The target was peptide deformylase from the Rhizobium/Agrobacterium group, an enzyme that removes the formyl group from newly made proteins. The site studied spanned a helix face, neighbouring strands and a proline-rich loop, and the binder was a nanobody. All structures and effects on binding were computed rather than measured.

Target sequence: MTVRKIVSSLNRMLRQRSALVSLEDRTIGALVKDMLDTMYAAGGLGLAAVQIGVLKQVIVVDLSGGVPPSPQIFINPEVIEASGEQVVFREGCLSLPGVMVNVKRPANVHVRYRSIDGEVSEIMAHGLLAICLQHEIDHLDGVLITDHVSPEEF

Starting nanobody: EVQLVESGGGVVQPGRSLRLSCAASGFSISSYNMHWVRQAPGKGLEWIGNILYFDYKFYNPSLKSLVTISRDDSTNTLYLQMNSLRAEDTAIYYCARDDKKFFYRFYFDYWGKGTLVTVSS

Numbering ran sequentially along each chain, not by an antibody scheme. Initially, the binder's CDR2 faced the target helix around K33 and L36 and the loop at I116, while CDR3 and framework W47 met the stretch from V67 to Q72. Each variant was built on the best design so far, called the template.

## Variant 1: D55S, F102S, F106Y

D55S, F102S and F106Y were assessed together, and the predicted verdict was neutral. Binder position 55 lost its salt bridge to target K33, and position 102 stayed peripheral. Y106 traded target V67 for P68 and P69, hydrogen bonding to the P69 backbone, while binder H35 and W47 each lost a proline contact. Gains and losses may have cancelled, and the template stayed.

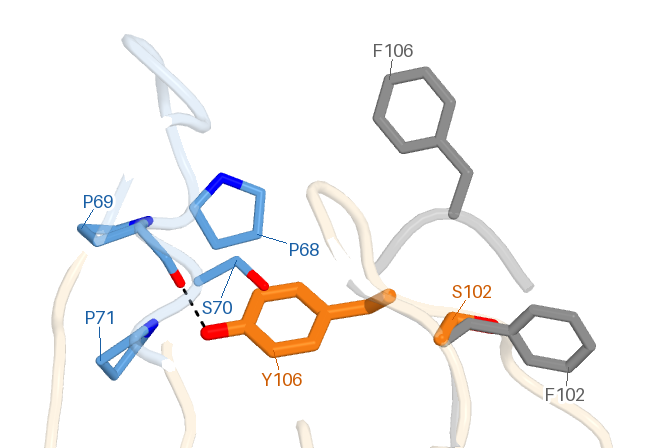
F106Y and F102S near target P68, P69 and S70, with the old binder laid onto the new pose, old side chains gray, new ones orange and target residues blue. The close-ups each come from a single predicted structure, whose polar contacts are dashed; the text goes by what most predictions agree on, which may be fewer bonds.

## Variant 2: Y56I

The Y56I variant, set against the template, was predicted to be a weaker binder. The CDR2 tyrosine had lain against target K33, L36 and D37, hydrogen bonding to D37. Isoleucine offered neither ring nor hydroxyl, a plausible cost, but the variant could not be placed reliably enough to tell. Y56 was kept.

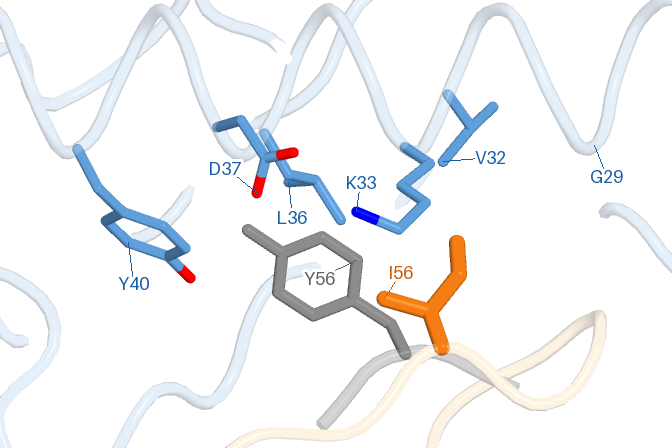
Y56I beside target K33, L36, D37 and Y40.

## Variant 3: Y53K

Predicted binding strength for Y53K was lower than for the template. The CDR2 tyrosine had rested on target I116 and D117. Lysine could in principle have paired with that aspartate, but no trustworthy arrangement emerged. Ring surface may have mattered more than charge, and Y53 remained.

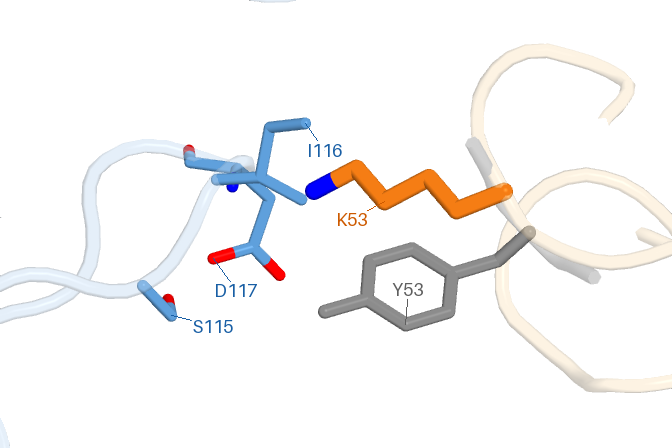
Y53K, laid onto the earlier design's pose, near target S115, I116 and D117.

## Variant 4: F58M, F106W

For F58M with F106W, the computed verdict was a gain. In CDR2, flexible M58 preserved the contacts with target Y40, P69 and P71. In CDR3, the larger W106 exchanged target V67 for P68, P69 and S70, with a hydrogen bond to the P69 backbone. Binder H35 lost P68, and Y56 lost its bond to the D37 backbone. Broader coverage of the loop may have helped, though neither change was isolated. Both entered the template.

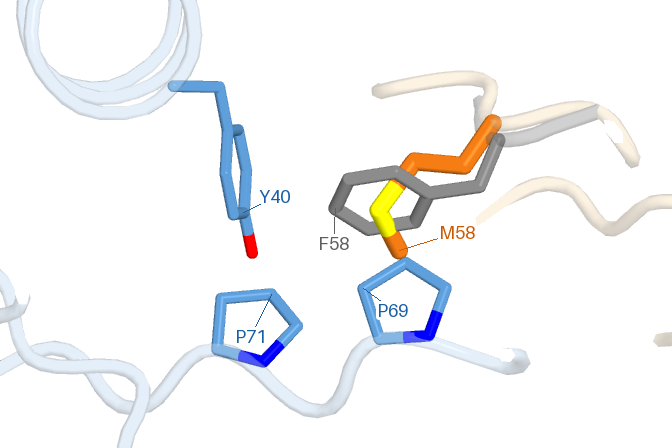
F58M against target Y40, P69 and P71.

## Variant 5: R105P

Set against the new template, R105P was modelled as a stronger binder. The CDR3 arginine had only grazed target S70, whereas proline settled against S64 and P68. Its compact ring probably suited this uncharged patch and may have stiffened CDR3. Although binder Y104 lost contact with target L63 and L129, P105 was carried forward.

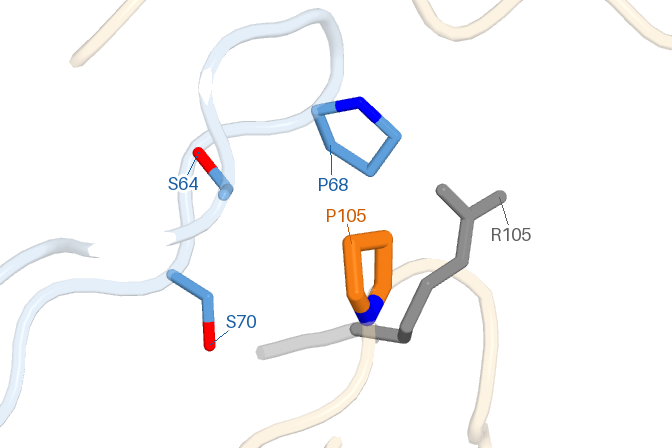
R105P beside target S64, P68 and S70.

## Variant 6: F54I, P105K

Expected binding for F54I with P105K fell far below the template's. Binder F54 had occupied a hydrophobic patch of target V32, L36, I73 and I116, and P105 had met S64 and P68. The variant's placement was too uncertain to read new contacts. Losing either ring could have hurt, and neither change was kept.

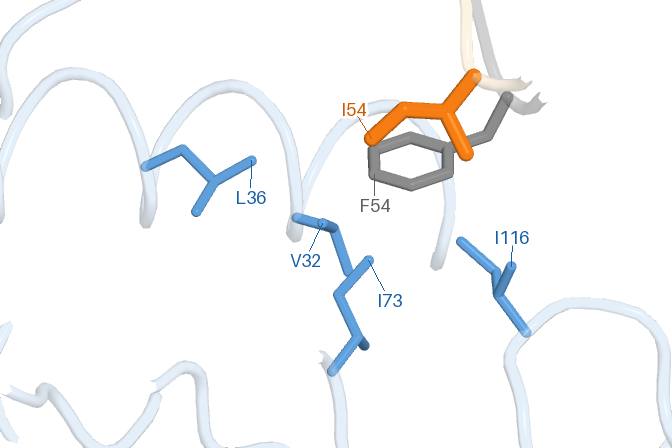
F54I among target V32, L36, I73 and I116.

## Variant 7: F102S, F103Q, Y107D

F102S, F103Q and Y107D came together, and the verdict was a predicted gain. Within CDR3, position 102 still only brushed target S70 and Q72, and position 107 had no lasting contact before or after. Q103 retained target Q72 and I123 but gave up F74 and L129, while a backbone hydrogen bond to S70 passed from binder position 103 to Y104. These contacts did not explain the gain. All three changes joined the template.

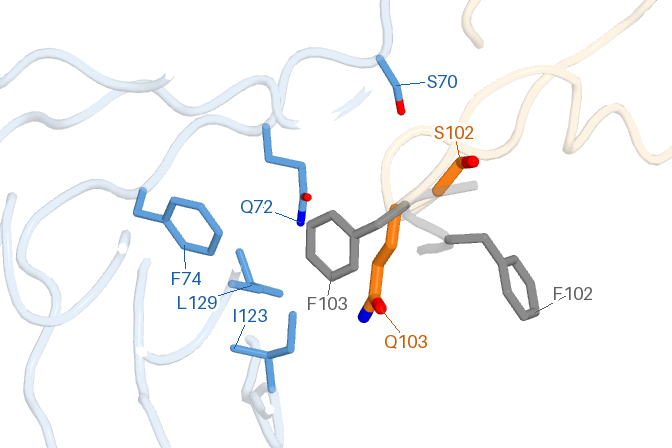
F103Q and F102S near target S70, Q72, F74, I123 and L129.

## Variant 8: Y104D

Compared with the template, Y104D was predicted to be a roughly equivalent binder. This CDR3 position lost its backbone hydrogen bond to target S70, and binder Q103 lost contact with Q72. Neither the ring nor those contacts appeared essential, but the template went unchanged.

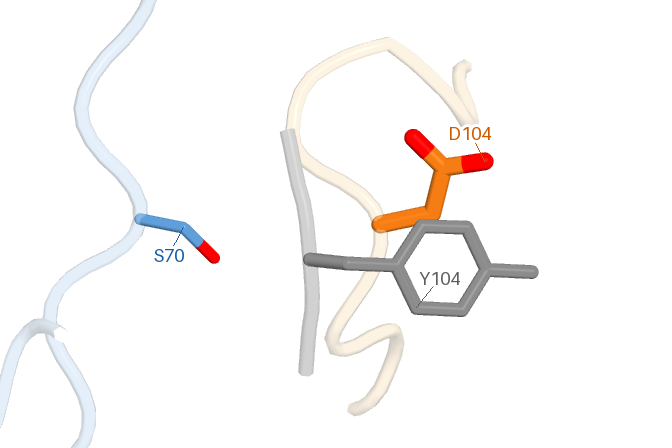
Y104D near target S70.

## Variant 9: Y53L, W106F, F108Y

Computed binding strength for Y53L, W106F and F108Y together was far lower than for the template. Binder position 53 shifted from target D117 to I116, F106 lost the tryptophan's hold on P68, and position 108 still just skimmed P68. The salt bridge from binder K101 to target E119 also disappeared, as did contacts from Q103 and Y104. Smaller side chains at 53 and 106 were plausible causes, though inseparable here. The set was dropped.

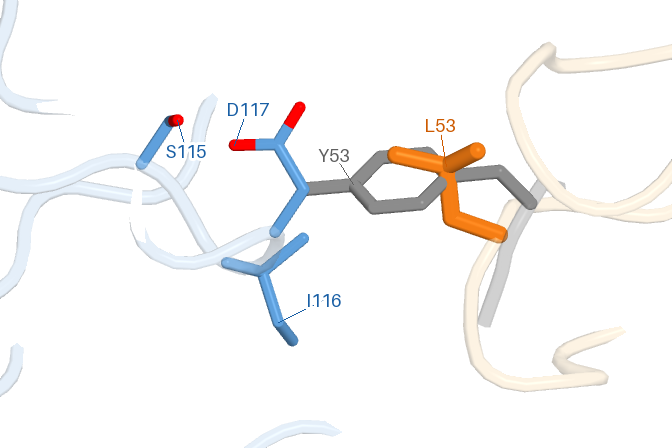
Y53L beside target S115, I116 and D117.

## Variant 10: Q103F

Q103F was assessed alone, and the modelled verdict was a loss. The restored phenylalanine kept target Q72 and I123 and regained F74 and L129, so wider contact did not mean a better design. This reversal isolated a preference for glutamine in the current template, perhaps because an amide better suited the polar surroundings of target Q72. Q103 stayed.

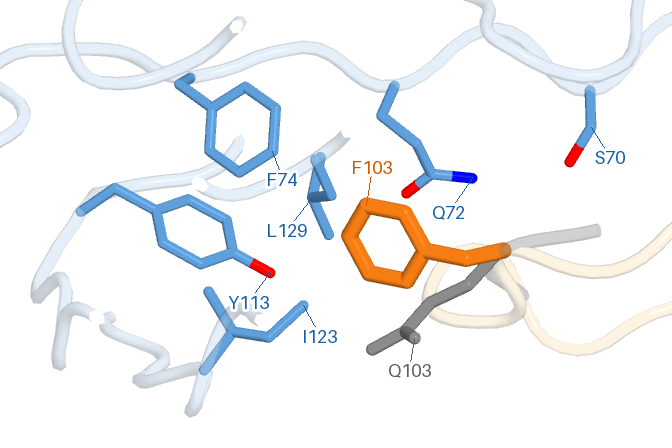
Q103F among target Q72, F74, I123 and L129.

## Variant 11: S28T, Q103F

The variant with S28T and Q103F was expected to bind more weakly than the template. Neither residue at CDR1 position 28 engaged the target steadily. F103 added target F74 and binder S102 gained a backbone hydrogen bond to Q72, but Y104 lost S70 and P105 lost S64. The result agreed with Q103F alone, and both changes were discarded.

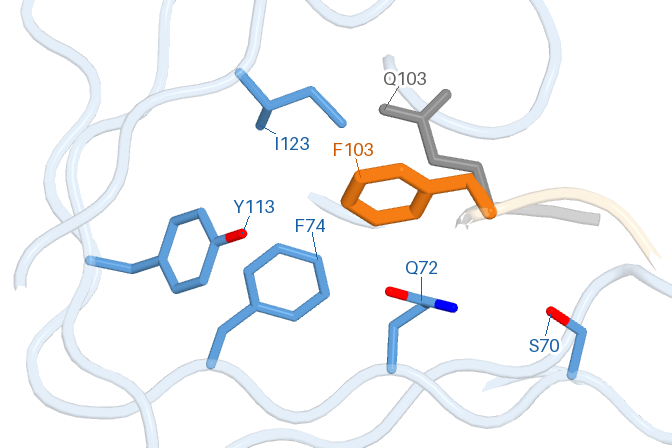
Q103F near target S70, Q72, F74 and I123.

## Variant 12: Y53N, P105D

Predicted binding for Y53N with P105D was much weaker than for the template. Binder Y53 had leaned on target D117, and P105 on S64 and P68; their replacements made only glancing contacts. Binder K101 also lost its salt bridge to E119, and Y104 its bond to S70. Small polar side chains probably replaced the rings poorly, though their shares were unknown. The template stood.

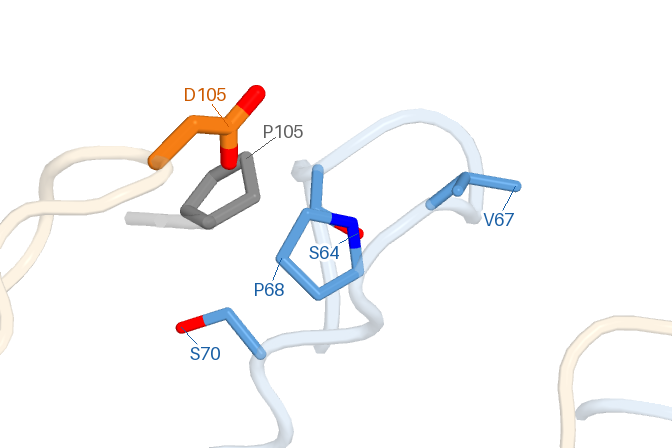
P105D beside target S64, V67, P68 and S70.

## Variant 13: P105T

For P105T, the predicted verdict was a loss. Threonine still reached target S64 and P68, but binder Q103 lost Q72 and Y104 lost its bond to S70. Those same losses had been tolerated with Y104D, so proline's restraint of the backbone was perhaps the real difference. P105 was retained.

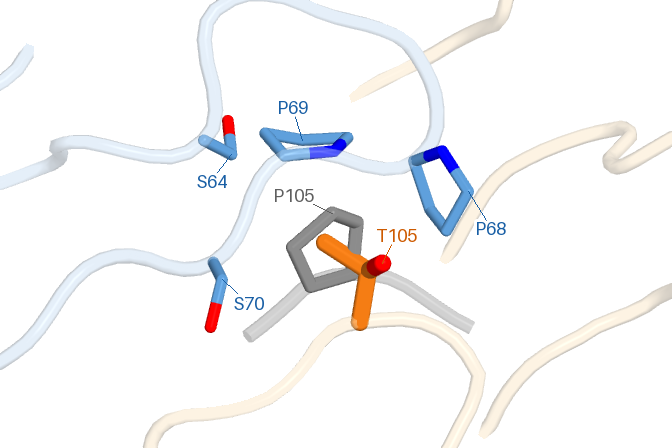
P105T against target S64, P68, P69 and S70.

## Variant 14: F54V

Set against the template, F54V was computed to be a far weaker binder. Valine kept target I73 and I116 but no longer reached V32, K33 and L36 on the helix. Contacts shifted elsewhere, and a new salt bridge from binder D55 to K33 did not compensate. Spanning this patch apparently took more than a small branched side chain, consistent with the variant containing F54I. F54 stayed.

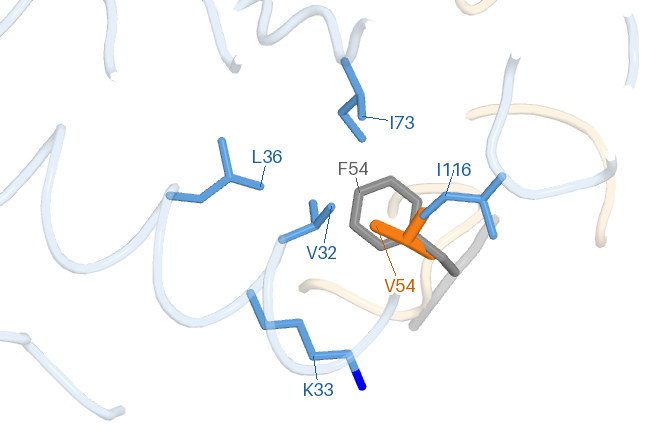
F54V among target V32, K33, L36, I73 and I116.

## Variant 15: D98S

Predicted binding strength for D98S was higher than for the template. Neither side chain at this CDR3 position held a target contact, but binder Q103 gained a backbone hydrogen bond to target S70. The effect was presumably indirect, perhaps through the shape or charge of CDR3. S98 was adopted.

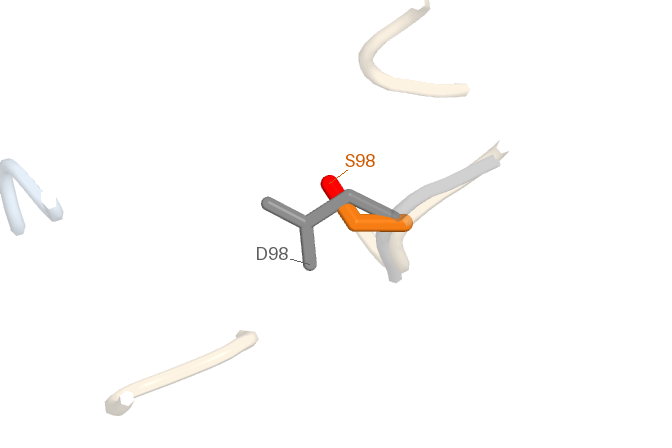
D98S, with no target residue close enough to be drawn.

## The final design

Variant 15 was the overall best, predicted to bind far better than the start and with a confidently modelled interface. It carried F58M, D98S, F102S, F103Q, R105P, F106W and Y107D.

Final nanobody: EVQLVESGGGVVQPGRSLRLSCAASGFSISSYNMHWVRQAPGKGLEWIGNILYFDYKMYNPSLKSLVTISRDDSTNTLYLQMNSLRAEDTAIYYCARSDKKSQYPWDFDYWGKGTLVTVSS

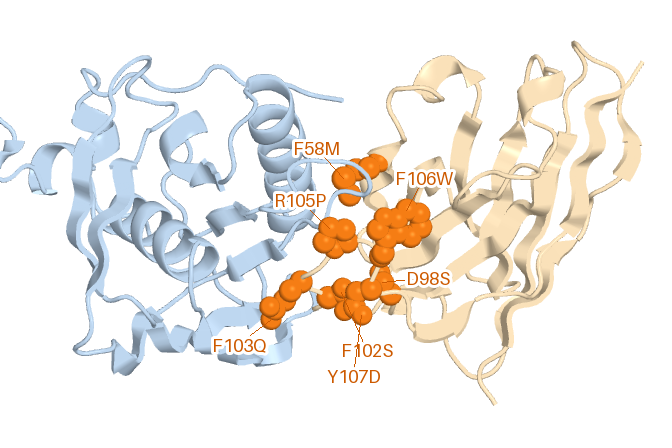
The whole final complex, with the target pale blue, the binder pale orange and side chains that differ from the start as orange spheres.

In the binder's CDR2, the predictions favored aromatic side chains: F54 across the hydrophobic patch from target V32 to I116, Y56 on the helix with a hydrogen bond to D37, and Y53 on I116 and D117. Along the target's proline-rich loop they favored rigid P105, accompanied by hydrophobic W47, M58 and W106, none of those three tested alone. Binder K100 and K101, never varied, supplied positive charge opposite target D117 and E119.

Elsewhere in CDR3, the predictions preferred glutamine to phenylalanine at 103 and serine to aspartate at 98, while position 104 tolerated losing its ring. The changes to avoid were removing the aromatic rings at 53, 54 or 56, replacing the proline at 105, and restoring hydrophobic bulk at 103 merely to touch more of the target.